The target, a DUF2695 domain-containing protein from Nocardioides: MSETSVALEAERYLQAVVEAEPQEGECLVCFVTRMVEEHGCDTTYLWARRFRDLRSPTATGLEKRYWERLITCDCLIGHAHRLVQELMVRDVHTDELEPPLHQPSCAGVRRTSTQACANWERVRRA

The starting binder, a 117-residue nanobody: QVQLQESGGGLVQAGGSLRLSCAASGSNVRLNIMGWYRQAPGKQRELVAVIYKGNPRYADSVKGRFTISRDNAKNTVYLQMDSLRPEDTAVYYCNAVSVELGFYDYWGQGTQVTVSS

The two are predicted to dock like this:
């Protein structure tokens, strides 16, 4: 195996690892939403746990707090939030606000925060 | 229009068992997530068990005692409740969620479970 071939494989591995981890400043909700869109939801807290393990390992109550809010999996984490009104777009035909076509860049959070960034507000389920 | 009908509640002595059923009818909407919630007097409604894509999840307080299952052909979800305790006394509500309708919730009317000491 050539030195060039080994280096290319290592670079691809590193890129895949970076893409499947929270980006610098990325909040939990942005990360989980991105991961669910790319990889789907396995009906657990897979991506939320990955975020916690990498960014905030002492937040051991994260899953219990979601369960208590009736949020049982990663896709429900995403649907328990909506973009703040300032980031929504108005549909010219219905005159109703709707999310933009592409998710806005994360507004940033402290490295160890498990909170949603300023782009999001909570939506209560019935 | 989806309708959820619970059955199987009642009075049972501590240590006993009950099996709740919830039949969904009246719609061609896919019900992706089904589950059971309960509400005791003076308490907030809490999630007891949920089943999604065949994967059950449970509240810590019922793990090992309750079993949720689903029969997709009958569009029915079940909650087998074993080793019942007085603190399990509550109205149990069936819930179903349609993902394609934006995580829209459907609720049953509730069935009373009373566990006597």
């Amino acid at each position: 195996m050539s030195e060039t071939s080994v280096a290319l494989e290592a670079e691809r591995y590193l890129q895949a690892v970076v893409e499947a981890e929270p980006q610098e400043g990325e909040c939990l909700v942005c990360f989980v939403t991105r991961m669910v869109e790319e990889h789907g939801c396995d009906t657990t807290y897979l991506w939320a746990r990955r975020f916690r393990d990498l960014r905030s390992p002492t937040a051991t109550g994260l899953e219990k707090r979601y369960w208590e809010r009736l949020i049982t999996c990663d896709c429900l984490i995403g649907h328990a939030h909506r973009l703040v009104q300032e980031l929504m777009v108005r549909d010219v035909h219905t005159d109703e606000l709707e999310p933009p076509l592409h998710q806005p860049s994360c507004a940033g959070v402290r490295r160890t925060s498990t909170q949603a960034c300023a782009n999001w507000e909570r939506v209560r389920r019935a | 229009q989806v309708q959820l009908q619970e059955s199987g509640g009642g009075l049972v002595q501590a240590g006993g068992s009950l099996r709740l059923s919830c039949a969904a009818s009246g719609s061609n909407v896919r019900l992706n997530i089904m589950g059971w919630y309960r509400q005791a007097p003076g308490k907030q409604r809490e999630l007891v068990a949920v089943i999604y894509k065949g994967n059950p999840r449970y509240a810590d307080s019922v793990k090992g005692r309750f079993t949720i299952s689903r029969d997709n052909a009958k569009n029915t979800v079940y909650l087998q409740m074993d080793s019942l305790r007085p603190e399990d006394t509550a109205v149990y509500y069936c819930n179903a969620v349609s993902v394609e309708l934006g995580f829209y919730d459907y609720w049953g009317q509730g069935t009373q479970v009373t566990v006597s000491s």

The site combines the target's helical residues W67, E68, R69, C75, L76, H79 and A80, strand residue R82, and loop residues T43, L70 to C73, V123, R125 and A126. The nanobody meets it with CDR1, CDR2, CDR3 and framework residue L47. Numbering runs sequentially along each chain and follows no antibody scheme. All structures and binding effects here are computed, and would need experiments to confirm them.

The first step is V50H+R57S, and the binder is predicted to bind far less readily. In CDR2, V50 rests against target W67 and T72, while R57 touches W67 and hydrogen-bonds to the target backbone at T43 and T72. No reliable complex emerges, so either a bulkier, polar histidine or the shortened side chain at 57 could be responsible.

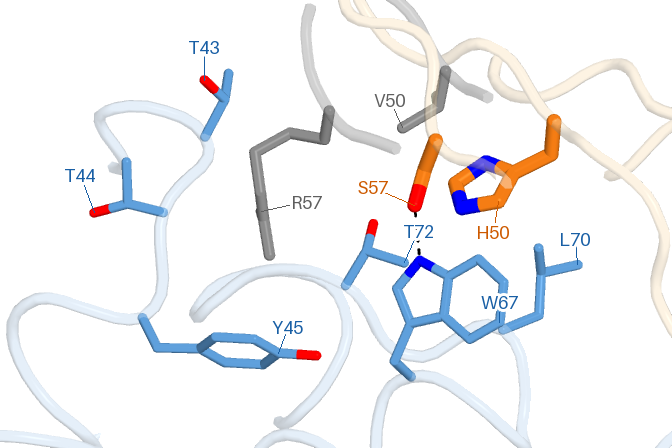
R57S and V50H near target T43, W67 and T72, with old side chains gray, new ones orange and target residues blue. Here and below, any dashes link polar atoms that lie close in one sampled model; some don't hold up in repeat predictions, and the text doesn't count them.

After Y52L+R57S+A59Y, expected affinity falls sharply. These CDR2 substitutions remove the ring lying against target C73 and C75, shorten R57, and add bulk where A59 grazes target W67. The binder's placement becomes uncertain, and the starting design remains the working design.

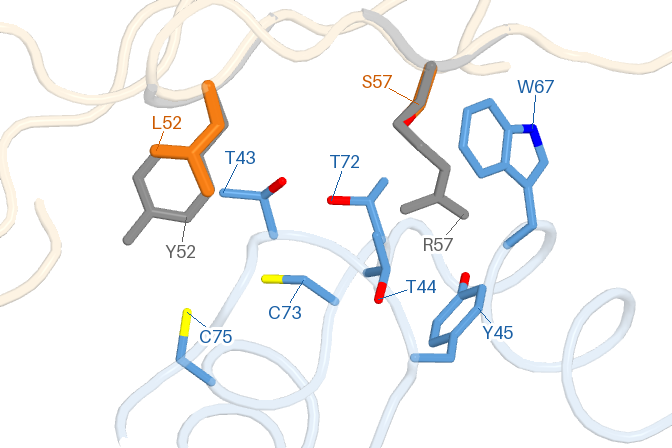
R57S and Y52L, laid onto the earlier pose, near target W67, T72, C73 and C75.

With N55T+V97F, the modelled interface is much less stable. N55 in CDR2 hydrogen-bonds to target T43, and V97 in CDR3 just brushes target R125. Threonine may not reach its partner, or phenylalanine may crowd the loop, but there is no dependable structure to check.

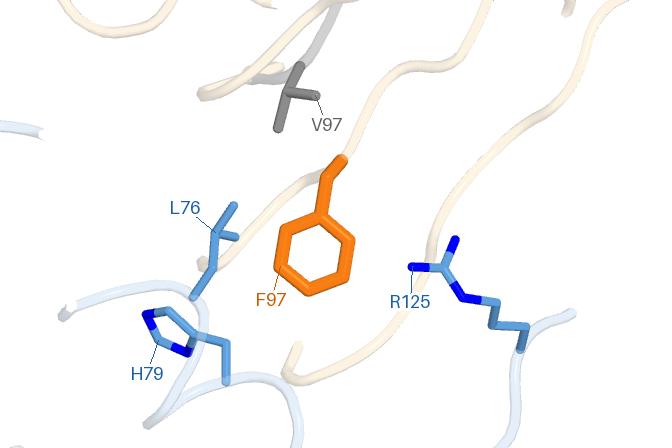
V97F near target L76, H79 and R125.

For Y58E+D105P, the predicted binding outlook is strongly negative. Y58 in CDR2 only skims target W67, but D105 in CDR3 forms a salt bridge with target R125. Proline cannot make that bridge and restricts the backbone, which may be why no convincing complex forms.

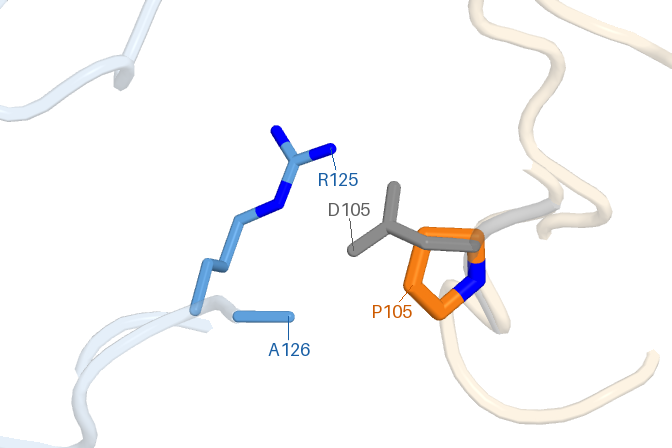
D105P, laid onto the earlier pose, near target R125 and A126.

Y52T+D105Y likely makes a far poorer binder. The pair gives up both the ring against the target's cysteines and the charge facing its R125. With the binding geometry unresolved, the two effects cannot be separated.

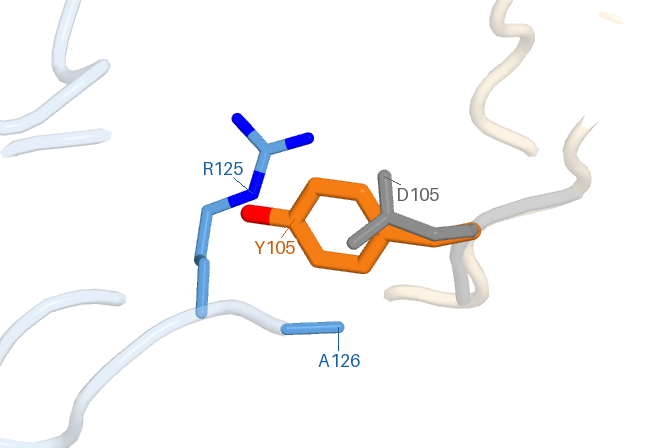
D105Y, laid onto the earlier pose, near target R125 and A126.

Carrying Y58D+F103W, the binder is predicted to bind more readily. F103 in CDR3 lies against target L76 and H79. Tryptophan keeps both and extends to target L70, A80, V123 and R125. It also hydrogen-bonds to the backbone of H79, and its own backbone pairs with that of A126. Position 58 stays marginal, so the larger ring, with its hydrogen-bond donor, is the likelier source of the gain. Both substitutions enter the working design.

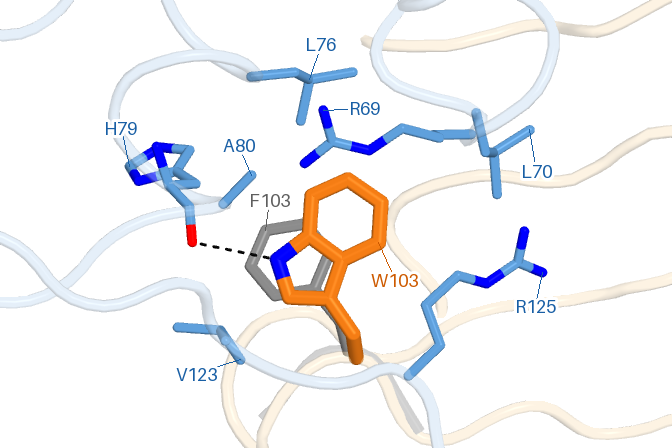
F103W, with the old binder laid onto the new pose, among target L70, L76, H79, A80, V123 and R125.

After W103F+D105Q, computed affinity drops far below that of the working design. The binder trades away the tryptophan's broad reach and neutralizes the partner of target R125. Either could explain why it no longer settles into a clear position.

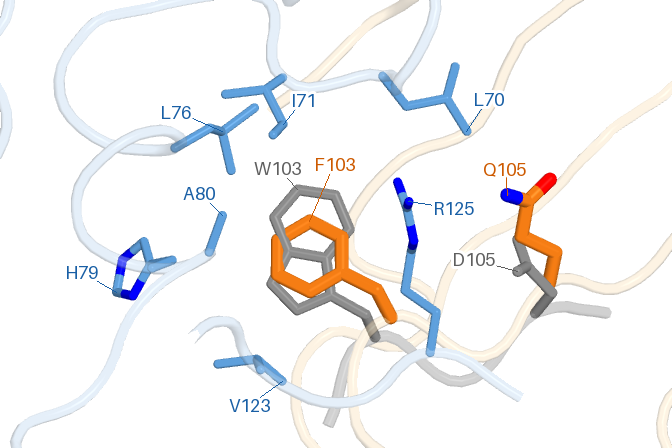
W103F and D105Q near target L76, H79, V123 and R125.

The modelled interface after R57S+V99T is more stable. Serine gives up the arginine's hydrogen bond to the backbone of target T72, but keeps touching target W67 and now hydrogen-bonds to it. Nearby, binder K53 and N55 gain contacts with target T43, suggesting that a smaller residue lets CDR2 settle differently. In CDR3, T99 touches target H79 more lightly than valine does. Both are kept, and the earlier losses involving R57S now look attributable to its companions or its context.

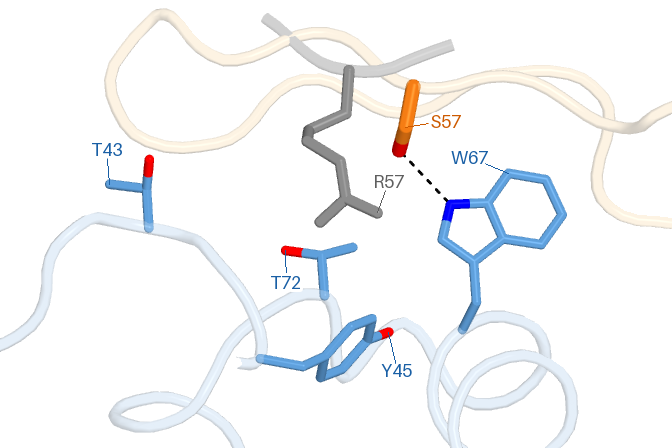
R57S near target T43, Y45, W67 and T72.

The binding forecast for I33G+D58E is strongly negative. Glycine removes the CDR1 side chain that covers target L76, while position 58 has little contact to lose. Lost hydrophobic contact or a looser loop is a plausible cause, though the complex is too uncertain to tell.

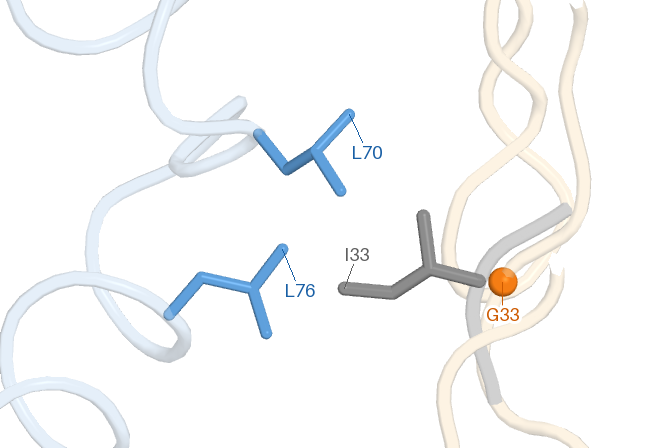
I33G, laid onto the earlier pose, near target L70 and L76.

T99V+G102D+D105Y, all in CDR3, likely gives a better binder than the working design. Valine restores contact with target H79. Where G102 merely grazes target V123, aspartate forms a salt bridge with target R82. Y105 surrenders the bridge to target R125 and a backbone hydrogen bond to A126, and instead lies against R125 and L70, as suits a ring beside an arginine and a leucine. All three carry forward and share the credit. Evidently the R125 bridge is dispensable in this setting.

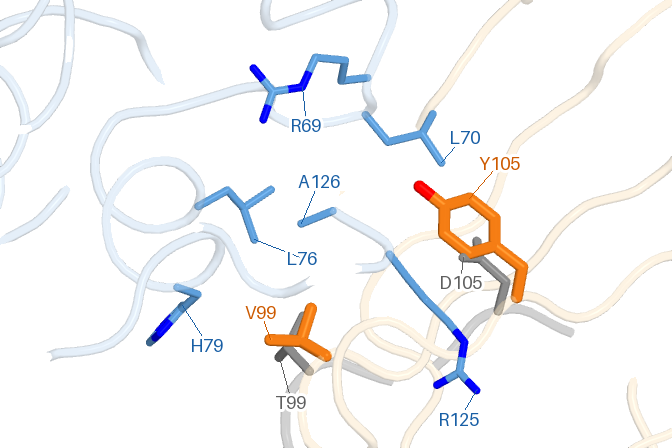
D105Y and T99V near target L70, H79 and R125.

With S57D+W103F, the binder is expected to bind far less readily. D57 still hydrogen-bonds to target W67 but no longer nestles against it. F103 loses target L70, R125 and A126, along with the hydrogen bond to the H79 backbone, which its ring cannot donate. New contacts from binder Y37 and Y105 apparently do not compensate.

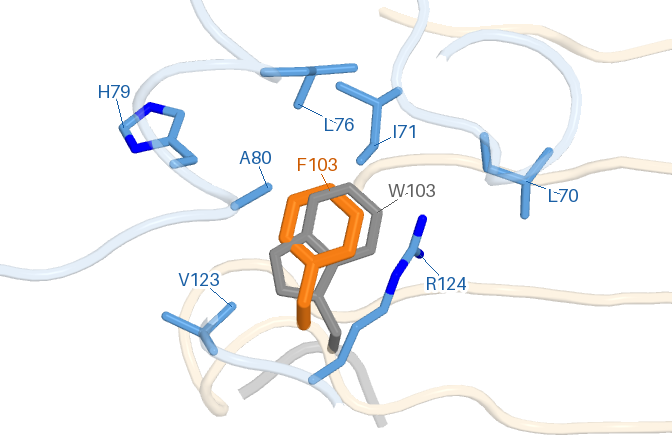
W103F among target L70, I71, L76, H79, A80 and V123.

After I33L+Y52L+W103L, predicted affinity is much lower. All three original residues touch target L76, and W103 reaches well beyond it. The leucines yield no trustworthy complex, suggesting that this surface needs shape and ring area as well as hydrophobicity.

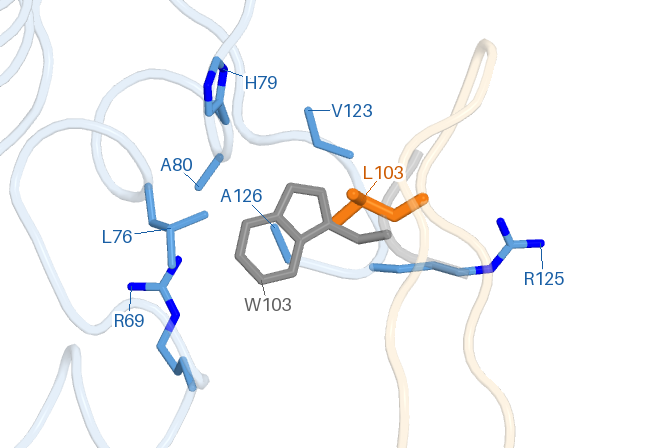
W103L, laid onto the earlier pose, near target L76, H79, V123 and R125.

The interface after I33V+N95E+L101F is plausibly less stable in the model. The shorter V33 holds target L76 but loses L70, which E95 in CDR3 now contacts more fully than asparagine does. F101 has no steady partner, where leucine brushes target R125, and binder W103 also loses R125. Placing a charge against a leucine may add to the cost.

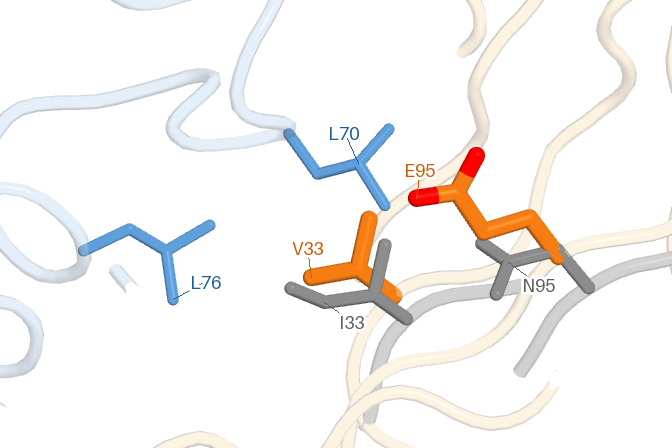
I33V and N95E near target L70 and L76.

For Y52W+N95R+L101I, the computed outlook is strongly negative. W52 keeps target C75 and L76 but loses C73. R95 brings another charge against target L70, and I101 makes no lasting contact. Binder N55 and S57 lose hydrogen bonds to the target's T43 backbone and W67, respectively, so the larger ring may be displacing CDR2.

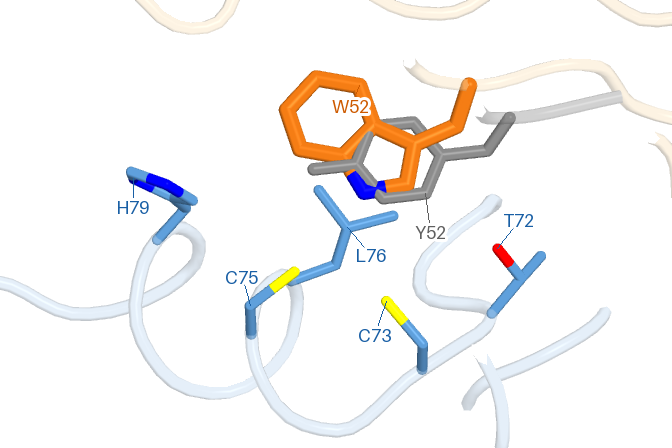
Y52W near target C73, C75 and L76.

V97Q+L101T likely produces a far poorer binder. These CDR3 positions only skim target L70 and R125, so their contacts do not explain why the model cannot place the variant reliably. The hydrophobic side chains may help shape the loop.

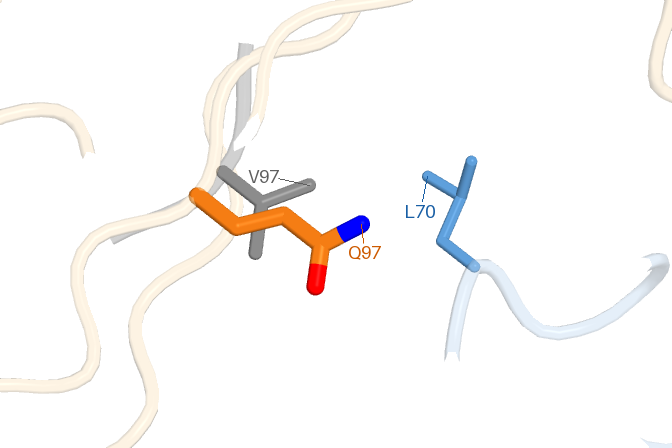
V97Q near target L70.

Bearing Y52F+N55D, the binder is predicted to bind much less readily. F52 retains target C73, C75 and L76. D55 keeps a hydrogen bond to target T43 but loses the one to its backbone, perhaps because aspartate lacks asparagine's donor group. That is a small visible change for so large a drop, and the missing tyrosine hydroxyl may matter too.

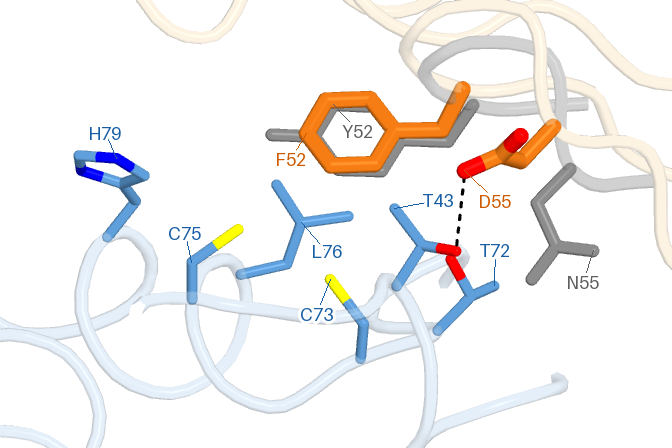
Y52F and N55D near target T43, C73, C75 and L76.

After I33G+Y52F+Y104F, expected affinity falls steeply. The binder loses the isoleucine covering target L70 and L76, plus the hydroxyls of Y52 and of Y104, a CDR3 residue lying against target R125. No clear binding mode remains to apportion the loss.

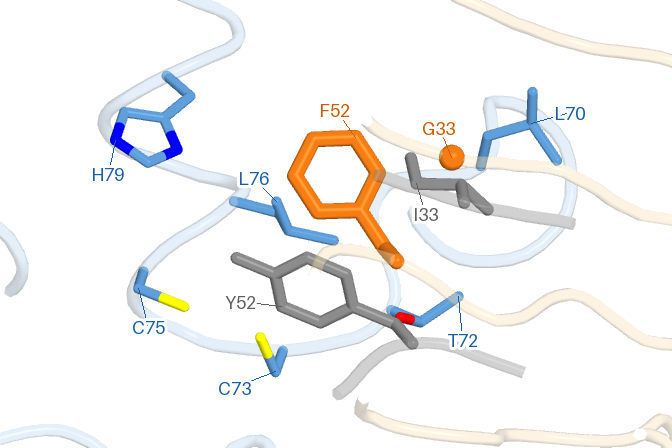
Y52F and I33G near target L70, C73, C75 and L76.

The best design overall comes from the tenth step. It carries R57S+Y58D+G102D+F103W+D105Y and is predicted to bind far better than the start, with a confidently modelled interface.

Its sequence: QVQLQESGGGLVQAGGSLRLSCAASGSNVRLNIMGWYRQAPGKQRELVAVIYKGNPSDADSVKGRFTISRDNAKNTVYLQMDSLRPEDTAVYYCNAVSVELDWYYYWGQGTQVTVSS

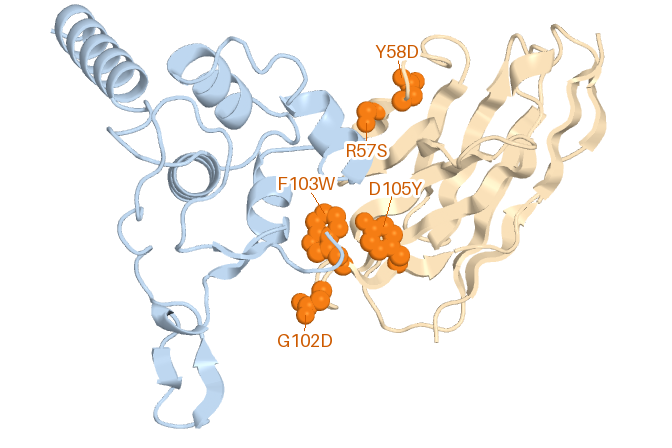
The final complex, with the target pale blue, the binder pale orange and side chains that differ from the start as orange spheres.

For this target, the predictions favor a CDR3 built around tryptophan at 103, spanning the target's L70, I71, L76, H79, A80 and V123 and donating a hydrogen bond to the H79 backbone. Around it, they favor an acid at 102 facing target R82, valine at 99 against H79, and tyrosines at 104 and 105 against R125. Elsewhere, binder I33 covers target L70 and L76, L47 and V50 supply hydrophobic contact with W67 and L70, and Y52 lies over C73 and C75. The polar contacts in CDR2 come from asparagine at 55, bonding to target T43, and a small, neutral serine at 57, bonding to W67.

The predictions argue against shrinking 33 or 103, replacing Y52, putting acids at 55 or 57 or a charge at 95, and treating the lightly touching 97 and 101 as free to vary. Each of these warnings rests on combined substitutions, so it is firmest where different combinations agree, as they do at 33, 52 and 103.